Fitting an antibody to a helical face of a Deinococcus VRR-NUC protein

This site posed a mixed chemical problem: a helical strip of alanine and leucine, flanked by acidic and basic side chains. A binder had to cover the nonpolar surface while accommodating the charges around it. The target was a VRR-NUC domain-containing protein from Deinococcus, and the binder was an antibody Fv. All structures and binding outcomes here were predicted by a model, and none was measured.

Target sequence: MPLTEAETEAQISDILKRHHWYPVKTDAALVIRGRGRVPRSHIPLGFPDMTYLLALPGTSLCLAALVETKTLKGKLRDSQTARHAELKDLYDLHVHVLRDPAQALALVTEAQRVLGMLKAGLP

Starting antibody: VH: QVQLVQSGAEVKKPGESLKISCKGSGYTFTDYLIGWVRQKPGKGLEWVGIIHSGENIIRYSPSFQGLVTFSADKSSSTAYLQWSSLQASDTAIYYCARINLPYFAWAMDVWGQGTTVTVSS VL: QSVLTQPPSASGTPGQRVTISCSGGSSDIDIDKVNWYQQLPATAPKLLIYNNNKRPSGVSDRFSGSKSGTSASLAISGLQSVDEADYFCAAYDDNPSRFLFGGGTKLTVL

Modelled complex:
Amino acid sequence: MPLTEAETEAQISDILKRHHWYPVKTDAALVIRGRGRVPRSHIPLGFPDMTYLLALPGTSLCLAALVETKTLKGKLRDSQTARHAELKDLYDLHVHVLRDPAQALALVTEAQRVLGMLKAGLP
Amino acid sequence: QVQLVQSGAEVKKPGESLKISCKGSGYTFTDYLIGWVRQKPGKGLEWVGIIHSGENIIRYSPSFQGLVTFSADKSSSTAYLQWSSLQASDTAIYYCARINLPYFAWAMDVWGQGTTVTVSS
Amino acid sequence: QSVLTQPPSASGTPGQRVTISCSGGSSDIDIDKVNWYQQLPATAPKLLIYNNNKRPSGVSDRFSGSKSGTSASLAISGLQSVDEADYFCAAYDDNPSRFLFGGGTKLTVL
């Protein structure tokens, strides 16, 4: 039975947490405020569901990965497509669209490669 | 050096079970996916599936779902491919390969030598 | 049939440049990152090119890869008799999570 979007996101987060990433929910999902449902404050419409942060040891900075979780057949909404394009075109930021928790392993591997490069280059 | 060493050739009859092995060395085995690939005589490469022993992730190609089982032994850095009931159509060379993920390319960067499985009456 | 389409054969003479194509065709697969494997006769495949155009350590610079749109190419310059092999393109497809292999191209060196 295929995973739901929420189950996929939870499993991705579990894998990344075991590799020391800190998960932050950053989507503009509606929340109940007062008499209605509104977007979360300060998160732009269509922003990726999750932002995962990983420390750069010995610095005050971190790596970040922007992740949109979809089911196997899920499609990006128009607002997500537009936001992802803005992030790439204006800020050179890539959003990872993940549909299988195994795909989180690619983020783990890429971060290890980047950290290895930084260690080799630091005095 | 990174190596994958597979178990030796097998000659079996239809209906018999089989378990073949792929032992990794020279790297942290639990950090990487192992892919299984079938090549029938005179044919191309077919993906059988993947296993990640560290995260307990197993994915089968739809063509192999229910026909094979993957497992691994972390302490011996060994992945296994097994059949409960072989058929003549399972006759092929079976490769294991390490899947490396830099640049998100999912590349099979190290291959075992292959295990030839012959199933005939 | 294979989702990634390759010509079944290719040929050239020593010293020539030969290209082998790989295409997703009309499939709904977003082929973004193509890998190439060389399989010499009676041997295991070997990674030749990854991420469209990157060579692993130890692979001759006579081999190069490129991608344009939904089509990828492997190029072999200065063709040698030892290049006679089967060549497979491959990609990871994230929907569903699976590995795709082209049908293979048998390269003959005349």

Numbering runs sequentially along each chain, without an antibody numbering scheme. Each variant was made from, and compared with, the parent sequence, meaning the best design up to that point.

1. Heavy-chain Tyr103 to Gly changed a CDR-H3 residue that lay against target Arg113 and hydrogen-bonded through its backbone to target Glu110. The variant ranked worse. Glycine only grazed Glu110, and heavy-chain Phe104 also lost its packing there. Replacing a ring with so flexible a residue probably loosened the loop.

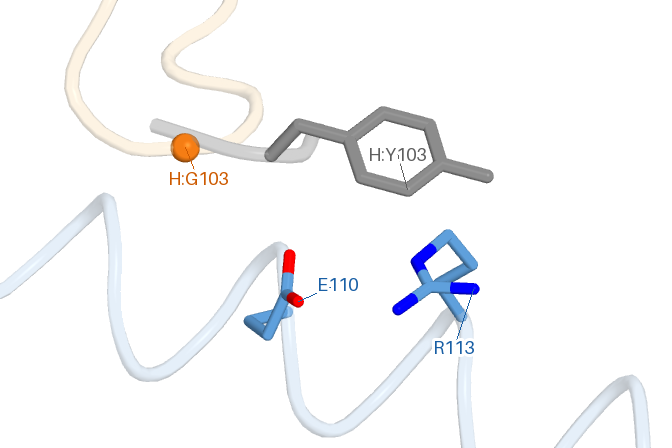
Heavy-chain Tyr103 to Gly, with the old side chain in gray, the new residue in orange, and target Glu110 and Arg113 in blue. In every panel, a dashed line is a polar contact in that particular model; the discussion ignores those that don't recur across predictions.

2. Heavy-chain Leu33, in CDR-H1, rested on target Leu105 and was changed to Asp. Predicted binding was far weaker. The model could no longer place the antibody with confidence, plausibly because a carboxylate pressed against leucine gives up water and gains no polar partner.

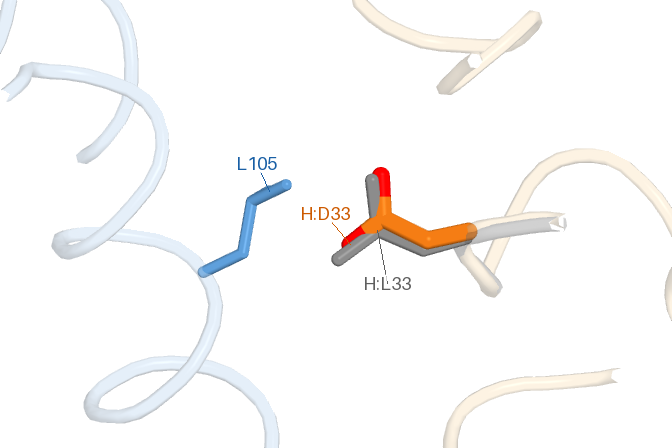
Heavy-chain Leu33 to Asp beside target Leu105, overlaid on the parent's pose.

3. Heavy-chain Leu33 to Phe altered the same contact with target Leu105. This variant ranked far better and became the parent sequence. The ring kept Leu105 and reached target Ala102, while heavy-chain Glu55 and Trp106 gained packing on Leu105 and Ala102, respectively. Phenylalanine seemed to fill space that leucine had left open over the helix.

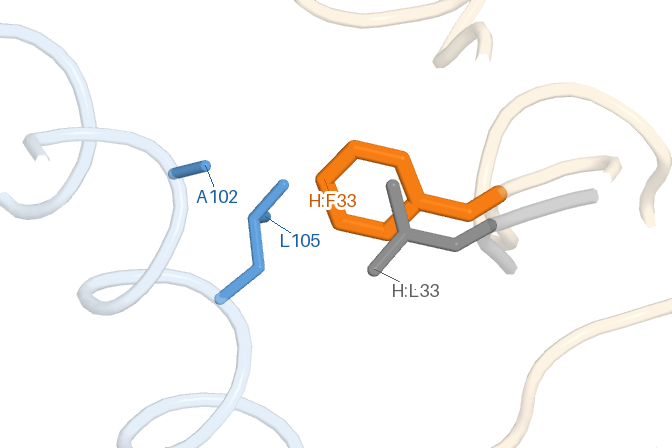
Heavy-chain Leu33 to Phe with target Ala102 and Leu105.

4. Heavy-chain Asn100, which only brushed target Thr109 from CDR-H3, was changed to Arg. The predicted effect was strongly negative. Arginine found no lasting partner on the target. The contacts did not explain so large a loss, though a long, charged side chain may have fitted poorly within the loop.

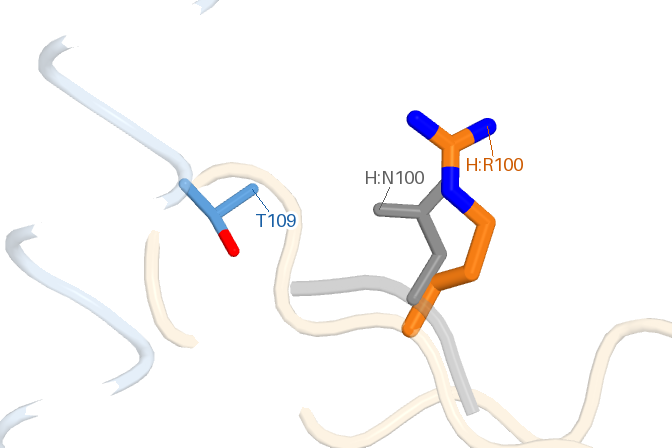
Heavy-chain Asn100 to Arg near target Thr109.

5. Heavy-chain Tyr103 to Asn replaced a residue that, in this parent, both packed against and hydrogen-bonded to target Arg113. By the model, the variant was far less likely to bind. Asparagine made only glancing contact with target Glu110 and Arg113, and heavy-chain Phe104 again lost Glu110. A small amide apparently could not support the loop as a ring did.

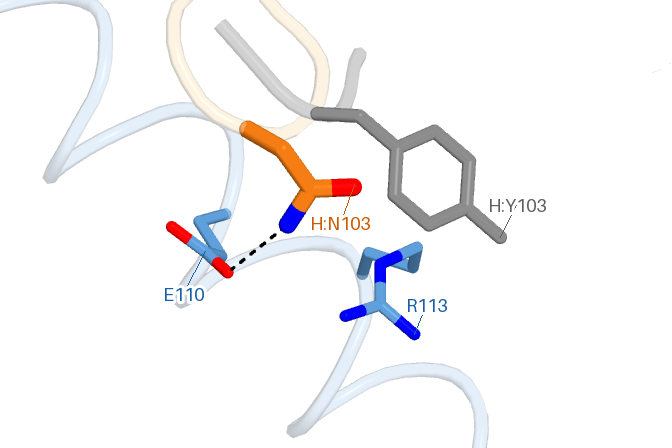
Heavy-chain Tyr103 to Asn with target Glu110 and Arg113.

6. In CDR-H2, heavy-chain Arg59 formed a salt bridge with target Asp100 and was changed to Tyr. The variant ranked far worse. Tyrosine hydrogen-bonded to Asp100 and packed on both it and target Ala102, but these neutral contacts seemed a poor substitute for the charge pair.

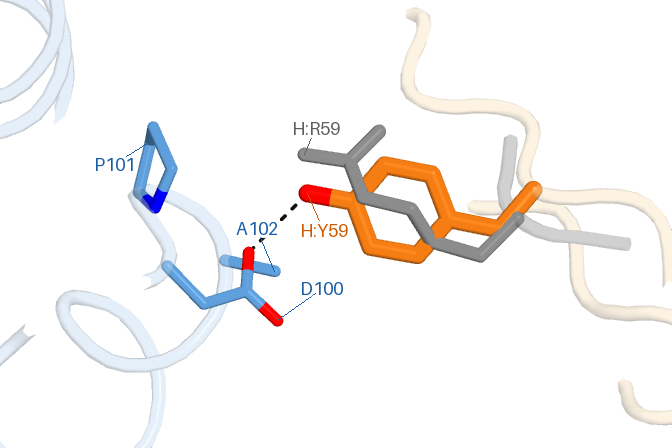
Heavy-chain Arg59 to Tyr with target Asp100, Pro101 and Ala102.

7. Heavy-chain His52 to Arg changed a CDR-H2 side chain that sat against target Leu105. Predicted binding became much weaker. No reliable pose emerged, suggesting that arginine was too long or too charged for a place beside this leucine.

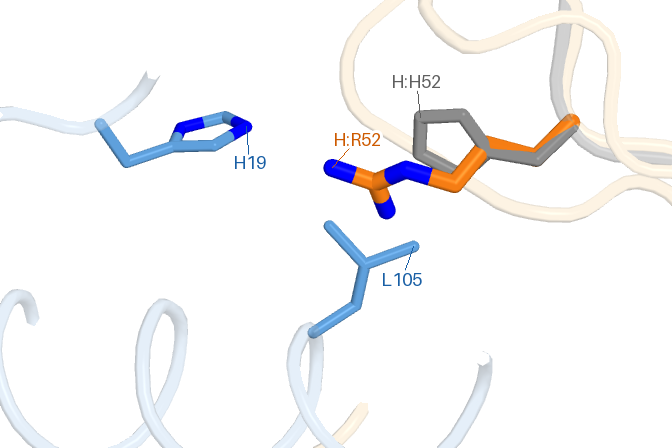
Heavy-chain His52 to Arg near target His19 and Leu105, overlaid on the parent's pose.

8. Light-chain Tyr92, packed against target Gln103 from CDR-L3, was changed to Pro. The ranking hardly moved, and the parent was kept. Proline had no consistent target contact, and heavy-chain Tyr103 let go of target Arg113. Heavy-chain Phe104, however, picked up target Leu98 and Gln103 while leaving Glu110, which may have compensated.

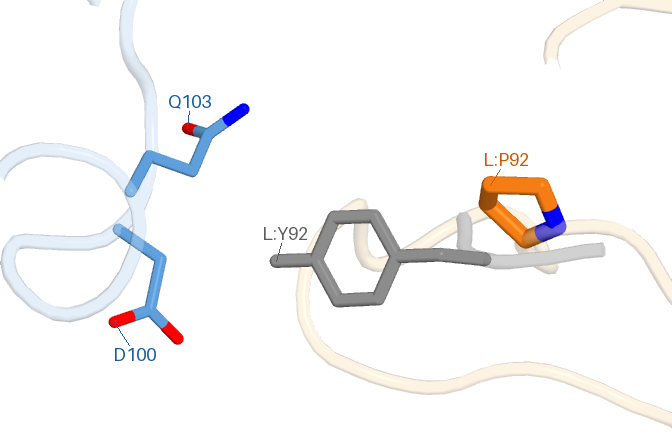
Light-chain Tyr92 to Pro with target Asp100 and Gln103.

9. Light-chain Ser97 to Tyr replaced a small CDR-L3 residue that nestled against target Asp100 and hydrogen-bonded to it. The predicted effect was negative. Tyrosine merely skimmed Asp100 and target Ala102, and light-chain Asp94 and Asn95 lost hydrogen bonds to the target. The ring was probably too bulky to position its hydroxyl as serine had.

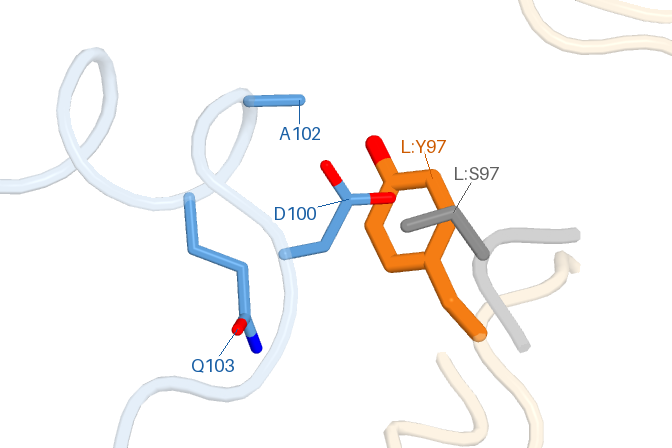
Light-chain Ser97 to Tyr with target Asp100, Ala102 and Gln103.

10. Light-chain Pro96, which leaned on target Leu72, was changed to Phe. Predicted binding was stronger, and this variant became the parent sequence. The phenylalanine itself scarcely reached Leu72, but its neighbors rearranged. Light-chain Tyr92 and the backbone of light-chain Asp94 hydrogen-bonded to target Gln103, and light-chain Asn95 switched from the Leu72 backbone to target Arg99. The benefit was probably indirect, perhaps from lifting proline's constraint on CDR-L3.

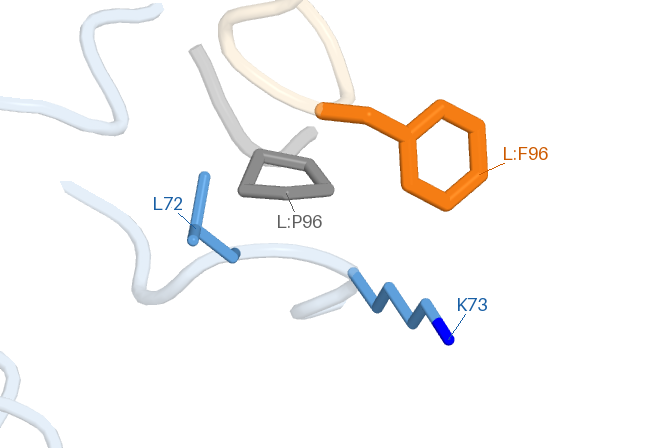
Light-chain Pro96 to Phe with target Leu72 and Lys73.

11. Heavy-chain Tyr103 to Asp changed a residue that now combined the backbone hydrogen bond to target Glu110 with packing and hydrogen bonding to target Arg113. The variant ranked worse. Aspartate formed a salt bridge with Arg113, but lay close to the equally negative Glu110 and lost the backbone bond. Repulsion and the missing ring likely outweighed the new charge pair.

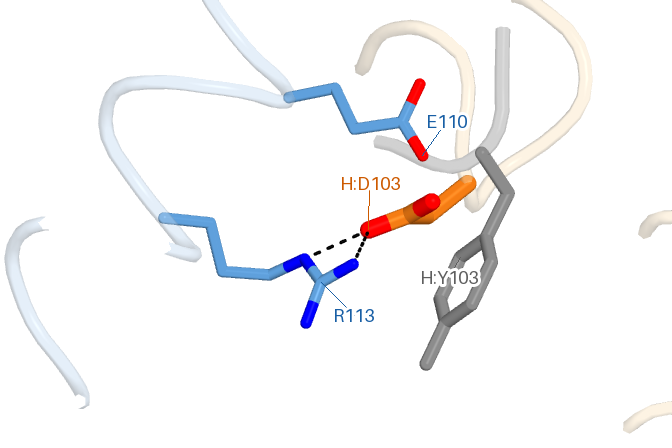
Heavy-chain Tyr103 to Asp with target Glu110 and Arg113.

12. Heavy-chain Phe33, covering target Ala102 and Leu105, was changed to Trp. The model judged binding far less likely. Tryptophan touched the same residues, but heavy-chain Glu55 lost target Ile15, heavy-chain Trp106 lost Ala102, and light-chain Tyr92 lost its packing on target Gln103. The larger ring appeared to overfill the space and displace surrounding contacts.

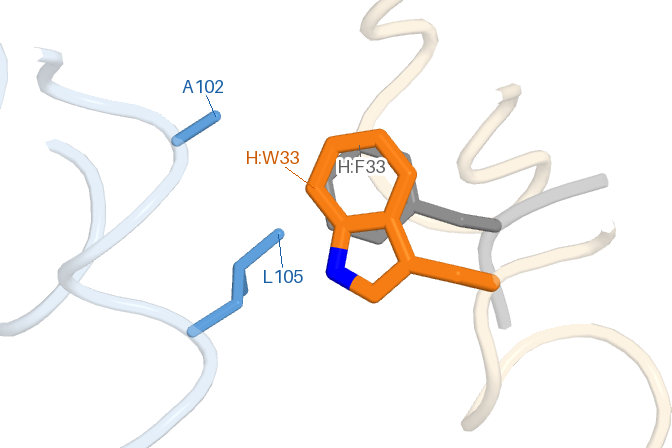
Heavy-chain Phe33 to Trp with target Ala102 and Leu105.

13. Heavy-chain Ala107 to Gly altered a CDR-H3 position with no persistent target contact. Predicted binding was weaker. Glycine stayed clear of the target too, yet heavy-chain Trp106 slipped off target Ala102 and heavy-chain Glu55 off target Ile15, while heavy-chain Pro102 gained target Thr109. The alanine may have helped hold the loop's shape.

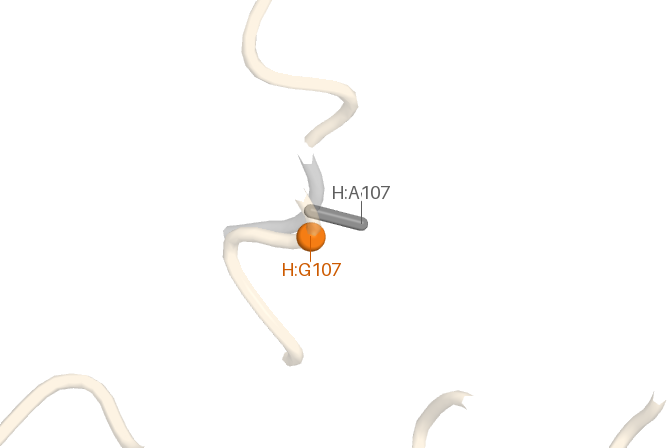
Heavy-chain Ala107 to Gly, with no target residue near enough to draw.

14. Heavy-chain His52, still packed on target Leu105, was changed to Asp. The variant ranked far worse. As with arginine, the model found no convincing arrangement of the complex. Both results suggested that this spot tolerated a full charge of either sign poorly, or needed histidine's shape.

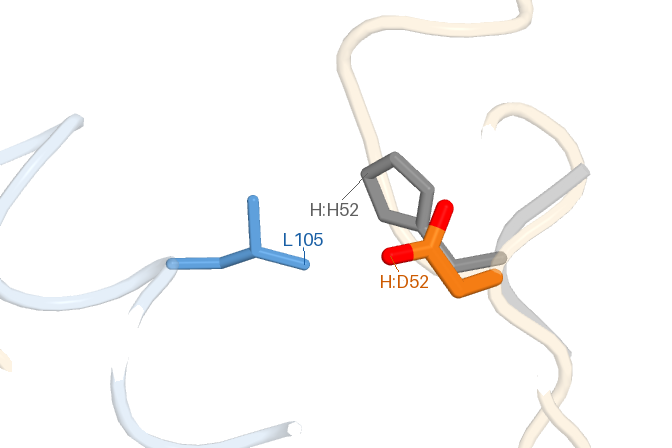
Heavy-chain His52 to Asp beside target Leu105, overlaid on the parent's pose.

15. Light-chain Phe96 to Leu replaced a ring that lay just within reach of target Leu72. The predicted effect was neutral, so phenylalanine stayed. Leucine made the same faint contact and left the other contacts intact, suggesting that the earlier gain had not required an aromatic ring.

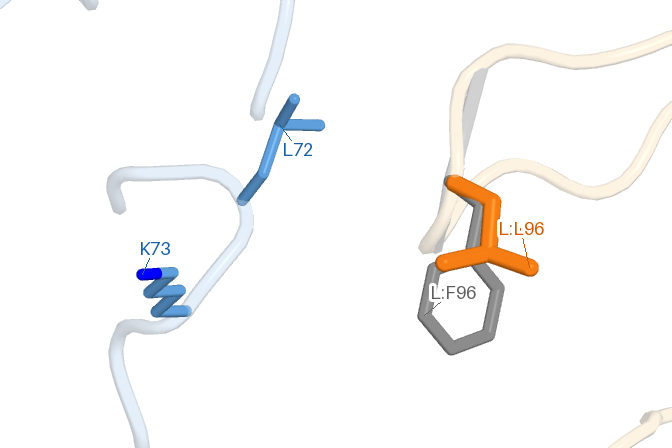
Light-chain Phe96 to Leu with target Leu72 and Lys73.

16. Light-chain Asp94, whose backbone hydrogen-bonded to target Gln103, was changed to Ser. Predicted binding was essentially unchanged, and the parent was retained. Serine made the same backbone bond, which probably explained why the carboxylate was dispensable.

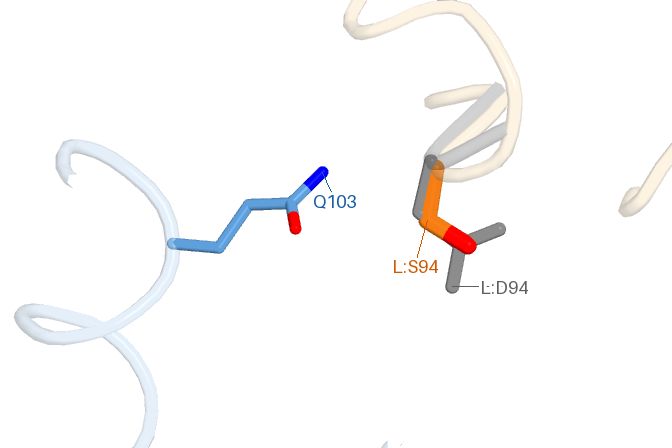
Light-chain Asp94 to Ser with target Gln103.

17. Heavy-chain Tyr103 to His changed the residue spanning target Glu110 and Arg113. The variant ranked about level with the parent, which was kept. Histidine preserved the backbone hydrogen bond to Glu110 but lost the Arg113 contacts. Set beside glycine, asparagine and aspartate, this suggested that a ring supporting the local backbone mattered more than reaching the arginine.

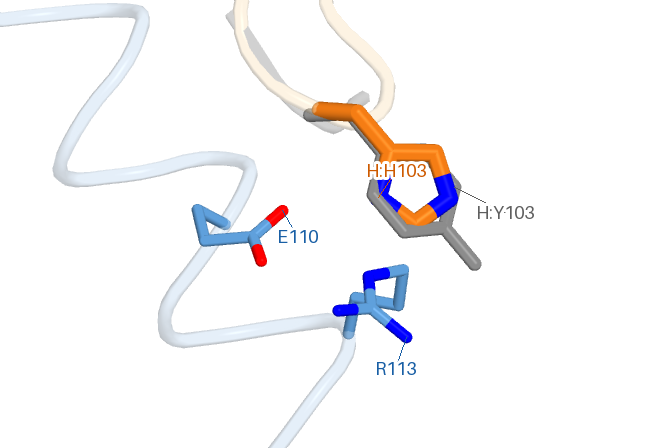
Heavy-chain Tyr103 to His with target Glu110 and Arg113.

The best design overall was variant 10, carrying heavy-chain Leu33 to Phe and light-chain Pro96 to Phe. It ranked far better than the starting antibody, and its interface was predicted with confidence.

Final antibody: VH: QVQLVQSGAEVKKPGESLKISCKGSGYTFTDYFIGWVRQKPGKGLEWVGIIHSGENIIRYSPSFQGLVTFSADKSSSTAYLQWSSLQASDTAIYYCARINLPYFAWAMDVWGQGTTVTVSS VL: QSVLTQPPSASGTPGQRVTISCSGGSSDIDIDKVNWYQQLPATAPKLLIYNNNKRPSGVSDRFSGSKSGTSASLAISGLQSVDEADYFCAAYDDNFSRFLFGGGTKLTVL

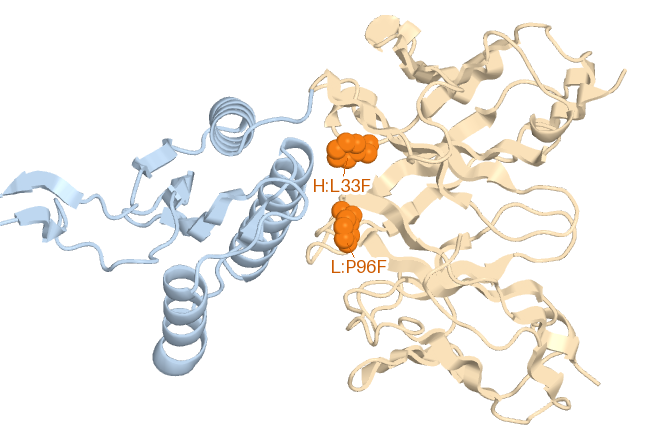
The whole final complex, with the target in pale blue, the antibody in pale orange, and side chains that differ from the start as orange spheres.

The predictions favored closely fitted, uncharged cover over target Ala102 and Leu105. Heavy-chain position 33 did best with phenylalanine, and position 52 with histidine. Heavy-chain Ile57, Leu101, Phe104 and Trp106 completed the packing along this helix, while heavy-chain Glu55 paired with target Arg18 and His19, although none of these was varied.

Around that core, the model favored heavy-chain Arg59 and the small hydroxyl of light-chain Ser97 against target Asp100, and tyrosine or histidine at heavy-chain 103 beside target Glu110. It preferred phenylalanine or leucine to proline at light-chain 96, and tolerated the changes tried at light-chain 92 and 94. It disfavored charge against target Leu105, an acid beside target Glu110, excess bulk at heavy-chain 33 or light-chain 97, arginine at heavy-chain 100, and glycine at either CDR-H3 position tested.